# Changing a minibinder against a Lar family protein

The target was a Lar family restriction alleviation protein.

Target sequence: MELKRCPECGGVATVIHMYDAYDRADFGWDAGCGRYRTGDGLHTKKMKVSGLPSKEKAIEAWNRMADNG

Starting binder: SEELREVVDEIKRARGGDVEISVRVWFDEDKGRWLAQVDIKLKGEPEPVRANLFGRSEEQVVAKAVAILREALEDIRREGEIIRRYRPTVIEN

Every structure and every shift in binding described here came from computation, and none was measured.

## Round 1

We began with R24E/K31R/I68V. Binder Arg24 lay against target Thr38, Lys31 touched target Met18 and Phe27 and paired with target Asp30, and Ile68 grazed target Tyr22.

The combination was computed to be favorable and became the parent sequence. Arg31 kept the lysine's contacts and added a hydrogen bond to the backbone of target Phe27, though it sat near the target's positive Lys48. The binder's tail also bonded to target His17. Arginine's extra hydrogen-bond donors may have helped, but no change was tested alone.

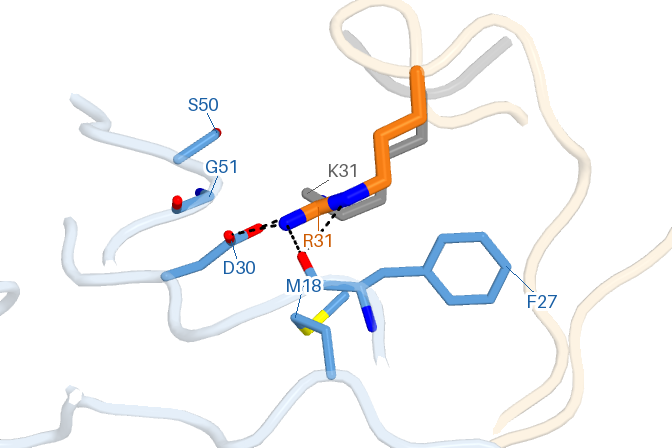
K31R, with the old side chain gray, the new one orange, and target residues including Met18, Phe27 and Asp30 blue. Here and below, any dashes link polar atoms that lie close in one sampled model; the text counts only contacts that most of the models share.

## Round 2

Next came A67E/I91P/E92L. Binder Ala67 rested on target Tyr22, and Ile91 on target Thr14 and Ile16. Glu92 shared a backbone hydrogen bond with target Val15 and a salt bridge with target Lys55.

These changes were predicted to be harmful and were dropped. Glu67 only brushed the tyrosine, both new tail residues lacked steady contacts, and bonds to target His17 disappeared. Proline, which restricts the backbone, may have unsettled the tail.

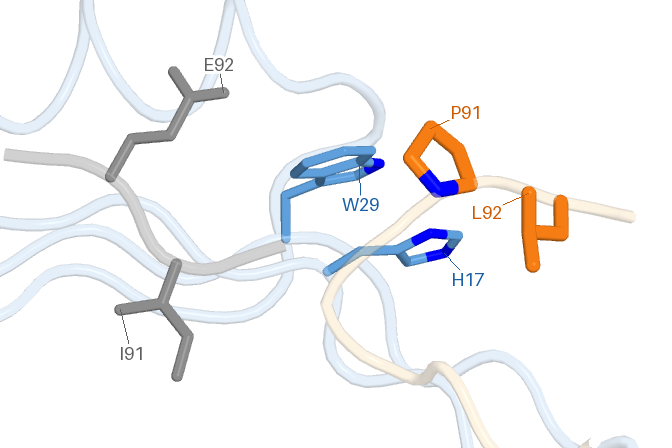
E92L and I91P near target His17 and Trp29, with the old binder laid onto the new pose.

## Round 3

In E24G/F54K/R87T, binder Glu24 and Arg87 had only skimmed target Thr38 and Ala21, respectively. Phe54 had nestled against target Met18, Asp20 and Phe27, its backbone bonding to that aspartate.

The result was computed to be strongly unfavorable, so the parent sequence stayed. No reliable bound arrangement emerged. Putting a charge against methionine and phenylalanine was a plausible cause.

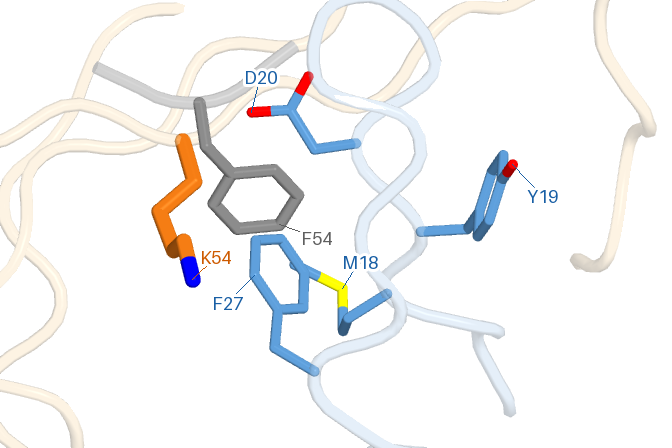
F54K beside target Met18, Tyr19, Asp20 and Phe27.

## Round 4

W26L/D28Q/N52Q/F54S changed the binder's sheet. Besides Phe54, it replaced Trp26, which leaned on target Arg37; Asp28, which paired with target Lys48; and Asn52, which bonded to the backbone of target His17.

This set was predicted to be very harmful and was discarded. The binder could not be placed with confidence, perhaps because it had lost large aromatic surfaces and polar anchors together.

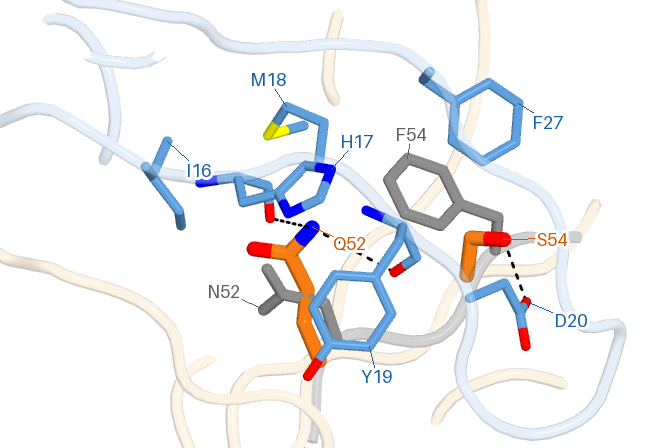
N52Q and F54S with target His17, Met18, Asp20 and Phe27.

## Round 5

Then came R33K/Q37R/V61A/E92I. Binder Arg33 touched target Phe27, Gln37 grazed target Arg37, Val61 had no steady partner, and Glu92 held target Val15 and Lys55.

Predicted to be helpful, this variant became the parent sequence. Lys33 still touched target Phe27, the binder's new Arg37 reached target Ile16, and its Glu29 met target Thr38. Yet the salt bridges from binder positions 28 and 92 vanished, and the new arginine sat near the target's own Arg37. The contacts did not clearly explain the gain.

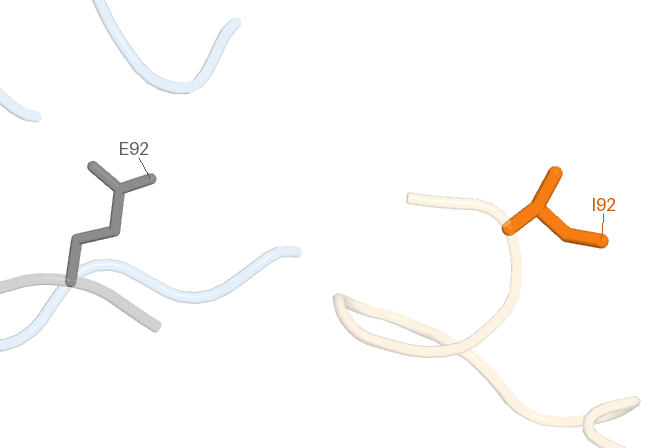
E92I, with the old binder laid onto the new pose.

## Round 6

L35V/L42F/L53V replaced three binder leucines. Leu35 brushed target Met18, Leu53 brushed target Asp20 and Tyr22, and Leu42 made no lasting contact.

The changes were computed to be favorable and were carried forward. The new side chains hardly engaged the target. Elsewhere, binder Trp26 gained target Ile16, Asp28 regained target Lys48, and Glu29 bonded to target Tyr36. Valine suits strands, so the benefit may have come indirectly, through the seating of the sheet.

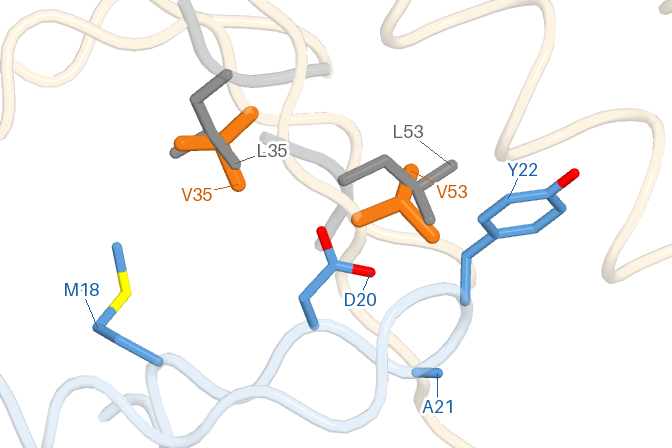
L53V and L35V near target Met18, Asp20, Ala21 and Tyr22.

## Round 7

E24G/R31K/N93Q followed. By now binder Glu24 formed a salt bridge with target Arg37. Arg31 still held target Met18, Phe27 and Asp30, while Asn93 was free.

A strongly unfavorable effect was computed, and the set was dropped. Gln93 reached target Leu3, but Gly24 lost the salt bridge and Lys31 lost the bond to target Phe27's backbone. Glycine probably cost both charge pairing and strand stability.

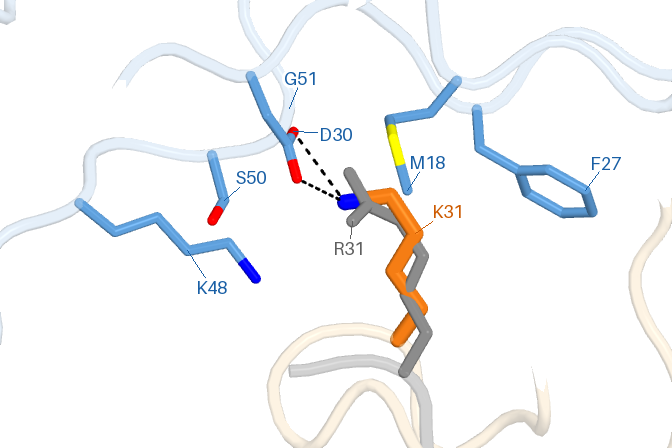
R31K among target Met18, Phe27, Asp30 and Lys48.

## Round 8

E24N/D30N/N52D traded acids and amides. Binder Glu24 paired with target Arg37, binder Asp30 with target Lys46 and Lys48, and Asn52 bonded to target His17.

The trade was predicted to be severely harmful and was not kept. The binder shifted, and all those interactions disappeared. The likely reason was chemistry more than size: asparagine cannot form salt bridges, and aspartate lacks the amide's hydrogen-bond donor.

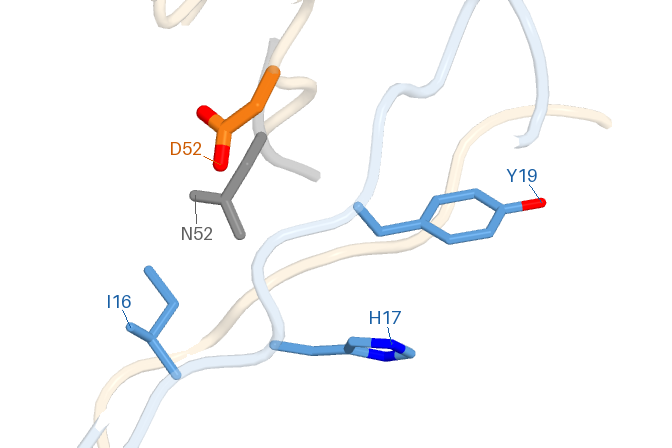
N52D next to target Ile16, His17 and Tyr19.

## Round 9

With E24A/E29P/V53L/I91R, the binder's partners for target Arg37 and Tyr36, Glu24 and Glu29, were both replaced. Val53 had lightly touched target Asp20 through Tyr22, and Ile91 had no steady contact.

This variant was computed to be highly unfavorable and was set aside. Leu53 settled on target Tyr22, but Ala24, Pro29 and Arg91 held nothing. The lost polar interactions seemingly outweighed the added packing.

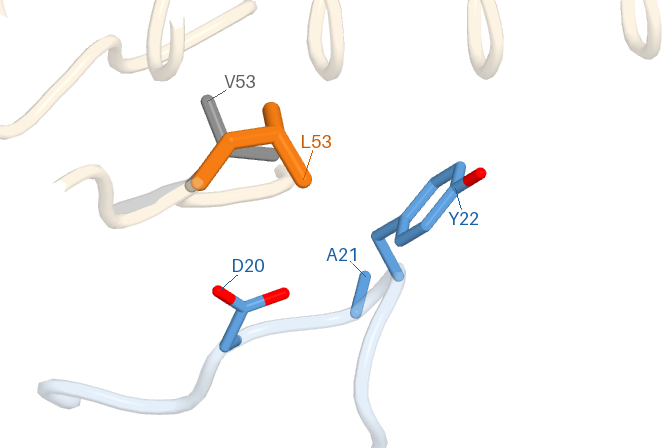
V53L beside target Asp20, Ala21 and Tyr22.

## Round 10

Before R37N/F54V/T89G, binder Arg37 sat near target Arg37, Phe54 covered target Met18, Tyr19, Asp20 and Phe27, and Thr89 was unengaged.

The changes were predicted to be harmful, leaving the parent sequence in place. Asn37 removed the like-charge pairing and Gly89 bonded to target His17, but Val54 no longer reached target Met18 or Tyr19. Valine may have been too short for this surface.

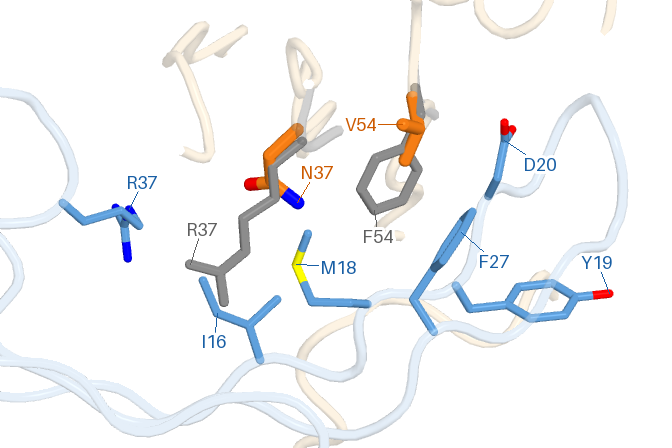
F54V and R37N with target Met18, Asp20, Phe27 and Arg37.

## Round 11

R31N/R37A/F54L revisited the binder's Arg37 and Phe54, along with Arg31, the partner of target Met18, Phe27 and Asp30.

It was predicted to be harmless but no improvement, so the parent sequence remained. Asn31 kept only target Phe27, Ala37 touched nothing, and Leu54 had the same partners as valine before it. Leucine's bulk, or relief of repulsion at position 37, may have offset the losses. Binder Arg31 was evidently dispensable in this setting.

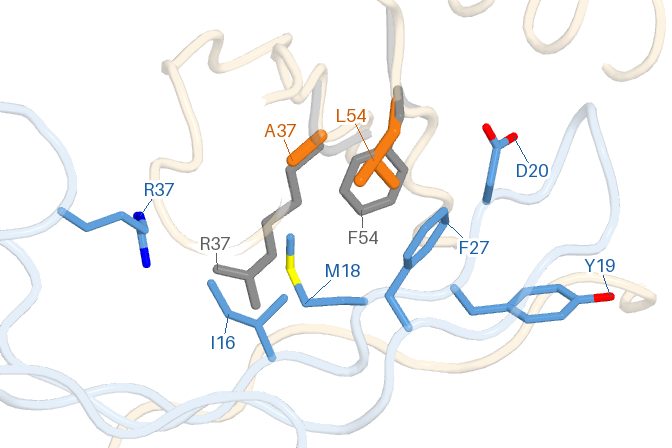
F54L and R37A with target Met18, Asp20, Phe27 and Arg37.

## Round 12

R37V/F54R/K64Y combined the same two sheet positions with the binder's helical Lys64, which lay on target Tyr22 and formed salt bridges with target Asp20 and Asp23.

Computed to be very unfavorable, it went no further. Val37 grazed target Ile16, Arg54 lost target Met18 and Tyr19 and the backbone bond to Asp20, and Tyr64 kept only target Tyr22. Poorer nonpolar packing and the missing salt bridges probably both contributed.

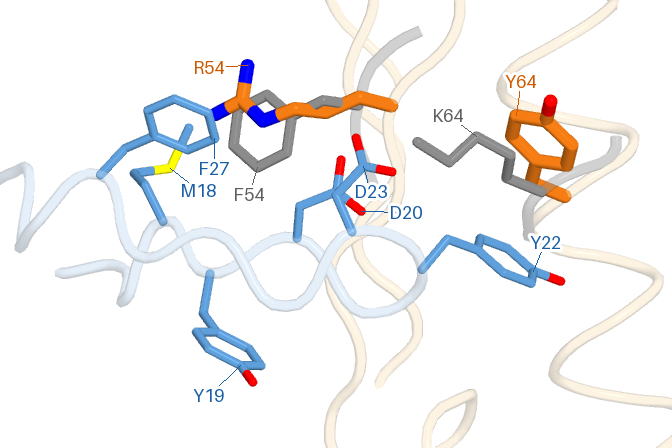
F54R and K64Y near target Met18, Asp20, Tyr22, Asp23 and Phe27.

## Round 13

E24R/D28E/R31S involved three charge pairs: binder Glu24 with target Arg37, Asp28 with target Lys48, and Arg31 with target Asp30.

The predicted effect was strongly harmful, and the parent sequence stood. The binder adopted a different orientation, with its Arg24 on target Met18 and Phe27 and its Glu28 and Ser31 out of contact. This suggested that the charge pattern helped position the binder.

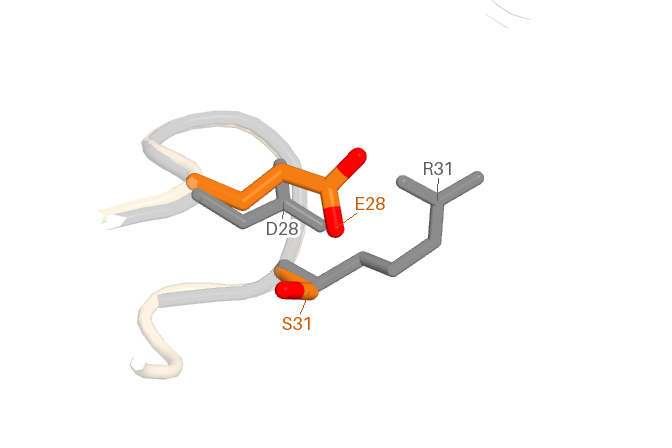
R31S and D28E, with the old binder laid onto the new pose.

## Round 14

Next was W26F/K64N/V68F. Binder Trp26 pressed against target Ile16 and Arg37, Lys64 engaged target Asp20, Tyr22 and Asp23, and Val68 skimmed that tyrosine.

Together they were computed to be highly unfavorable and were abandoned. Phe26 exchanged target Ile16 for Met18, and Phe68 found target Ala21, but Asn64 made no salt bridges and Phe54 lost its backbone bond to target Asp20. New nonpolar contacts apparently could not replace the polar ones.

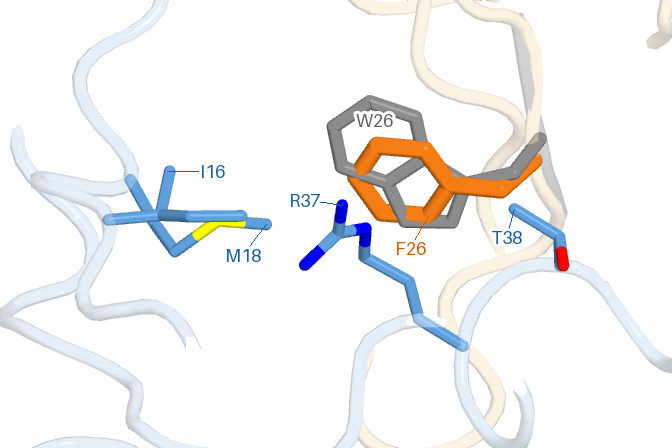
W26F among target Ile16, Met18, Arg37 and Thr38.

## Round 15

R31K/V68I/T89S kept each residue's chemical class. Binder Arg31 bonded to target Phe27's backbone and paired with target Asp30, Val68 grazed target Tyr22, and Thr89 had no partner.

The set was predicted to be harmful and was not retained. Positions 68 and 89 changed little in their contacts. Lys31 preserved the salt bridge but not the backbone bond, and binder Glu29 released target Tyr36. Those bonds may have mattered here, although round 11 had tolerated losing the first.

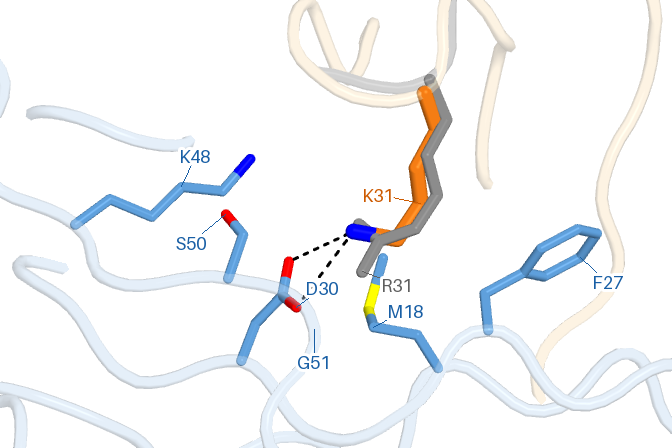
R31K beside target Met18, Phe27, Asp30 and Lys48.

## Round 16

E24R/R37T/F54R altered the binder's Glu24 and Arg37, both facing target Arg37, and its Phe54, on the patch around target Met18 and Phe27.

The outcome was computed to be severely unfavorable, and the variant was discarded. With no dependable complex to inspect, we could only infer that one arginine repelled target Arg37 while the other suited the nonpolar patch poorly.

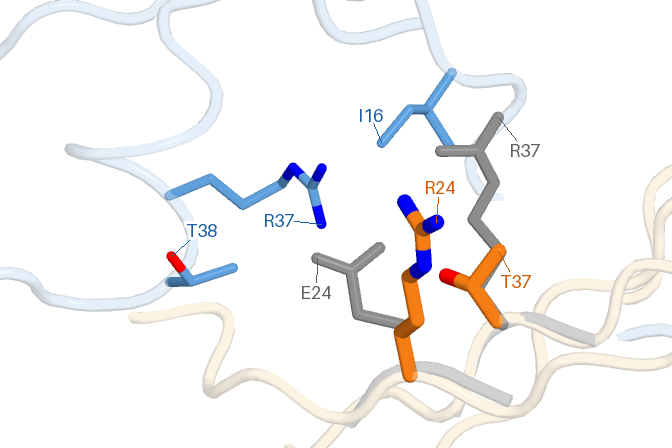
E24R and R37T near target Ile16, Arg37 and Thr38, with the variant laid onto the earlier design's pose.

## Round 17

In D30H/R31K/F54I/K64D, binder Asp30 had held target Lys46, Lys48 and Ser50. Arg31 and Phe54 had shared target Met18 and Phe27, and Lys64 had paired with target Asp20 and Asp23.

These changes were predicted to be very harmful and were left behind. No trustworthy placement was found. Asp64 would presumably have faced two acids, while histidine offered the target's lysines no negative charge.

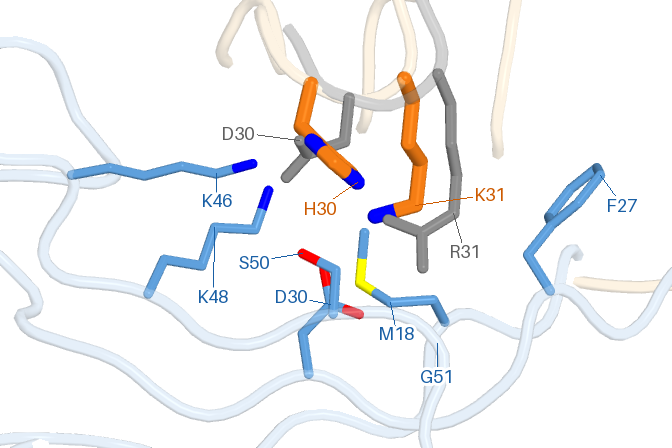
R31K and D30H near target Phe27, Asp30, Lys46 and Lys48, with the variant laid onto the earlier design's pose.

## Round 18

R50V/Y86F/V90D changed the binder's Arg50, in a strand, and Tyr86 and Val90, in the tail. None steadily touched the target in the parent sequence.

The combination was computed to be favorable and was kept. Val50 and Phe86 remained unengaged, but Asp90 settled against target His17 and Trp29, and binder Arg85 bonded to the backbone of target Ala21 and Tyr22. The close approach of the two chains' Arg37 residues also ended. A better seated tail was one plausible explanation.

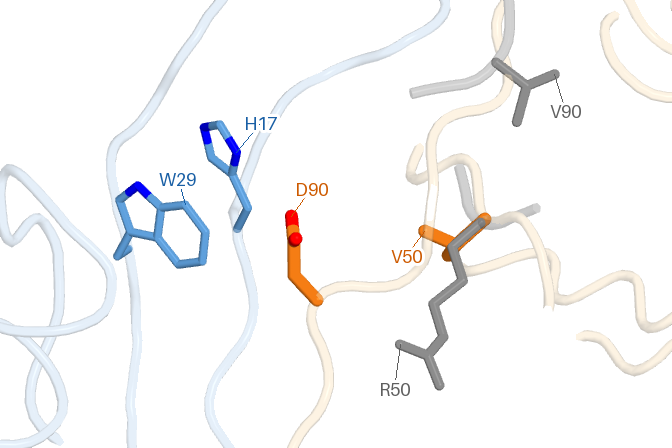
V90D and R50V with target His17 and Trp29, with the old binder laid onto the new pose.

## What this target wants from a binder

The best design came from round 18 and also carried the changes of rounds 1, 5 and 6. Its predicted binding was far better than the starting binder's, and its interface was modelled with confidence.

Final binder: SEELREVVDEIKRARGGDVEISVEVWFDEDRGKWVARVDIKFKGEPEPVVANVFGRSEEQAVAKAVAVLREALEDIRREGEIIRRFRPTDIIN

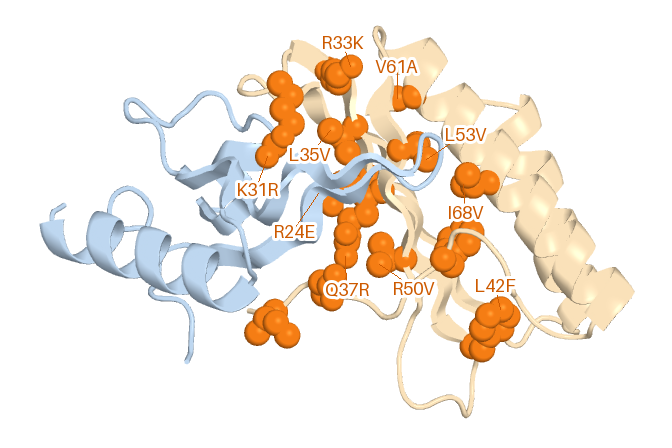
The final complex, with the target pale blue, the binder pale orange, and side chains that differ from the start as orange spheres.

Because changes always came in groups, each preference was an inference. At the center, the predictions favored a bulky nonpolar residue at binder position 54, against target Met18 and Phe27: phenylalanine, with leucine tolerated once. Nearby they favored binder Trp26 on target Ile16 and Arg37, and binder Asn52 bonding to the backbone of target His17.

Around that center, they favored complementary charges: binder Glu24 for target Arg37, binder Asp28 and Asp30 for the target's Lys46 and Lys48 patch, and binder Lys64 for the acidic stretch around target Tyr22. At binder position 31, designs with arginine fared better than their lysine counterparts, though asparagine was tolerated. The best design also held its tail to the target through Arg85 and Asp90.

The predictions argued against a charged or small residue at binder position 54, and against removing or reversing the charges at binder positions 24, 30 and 64. The favorable rounds left Trp26, Asp30, Asn52, Phe54 and Lys64 of the binder intact and mostly altered positions with little or no target contact.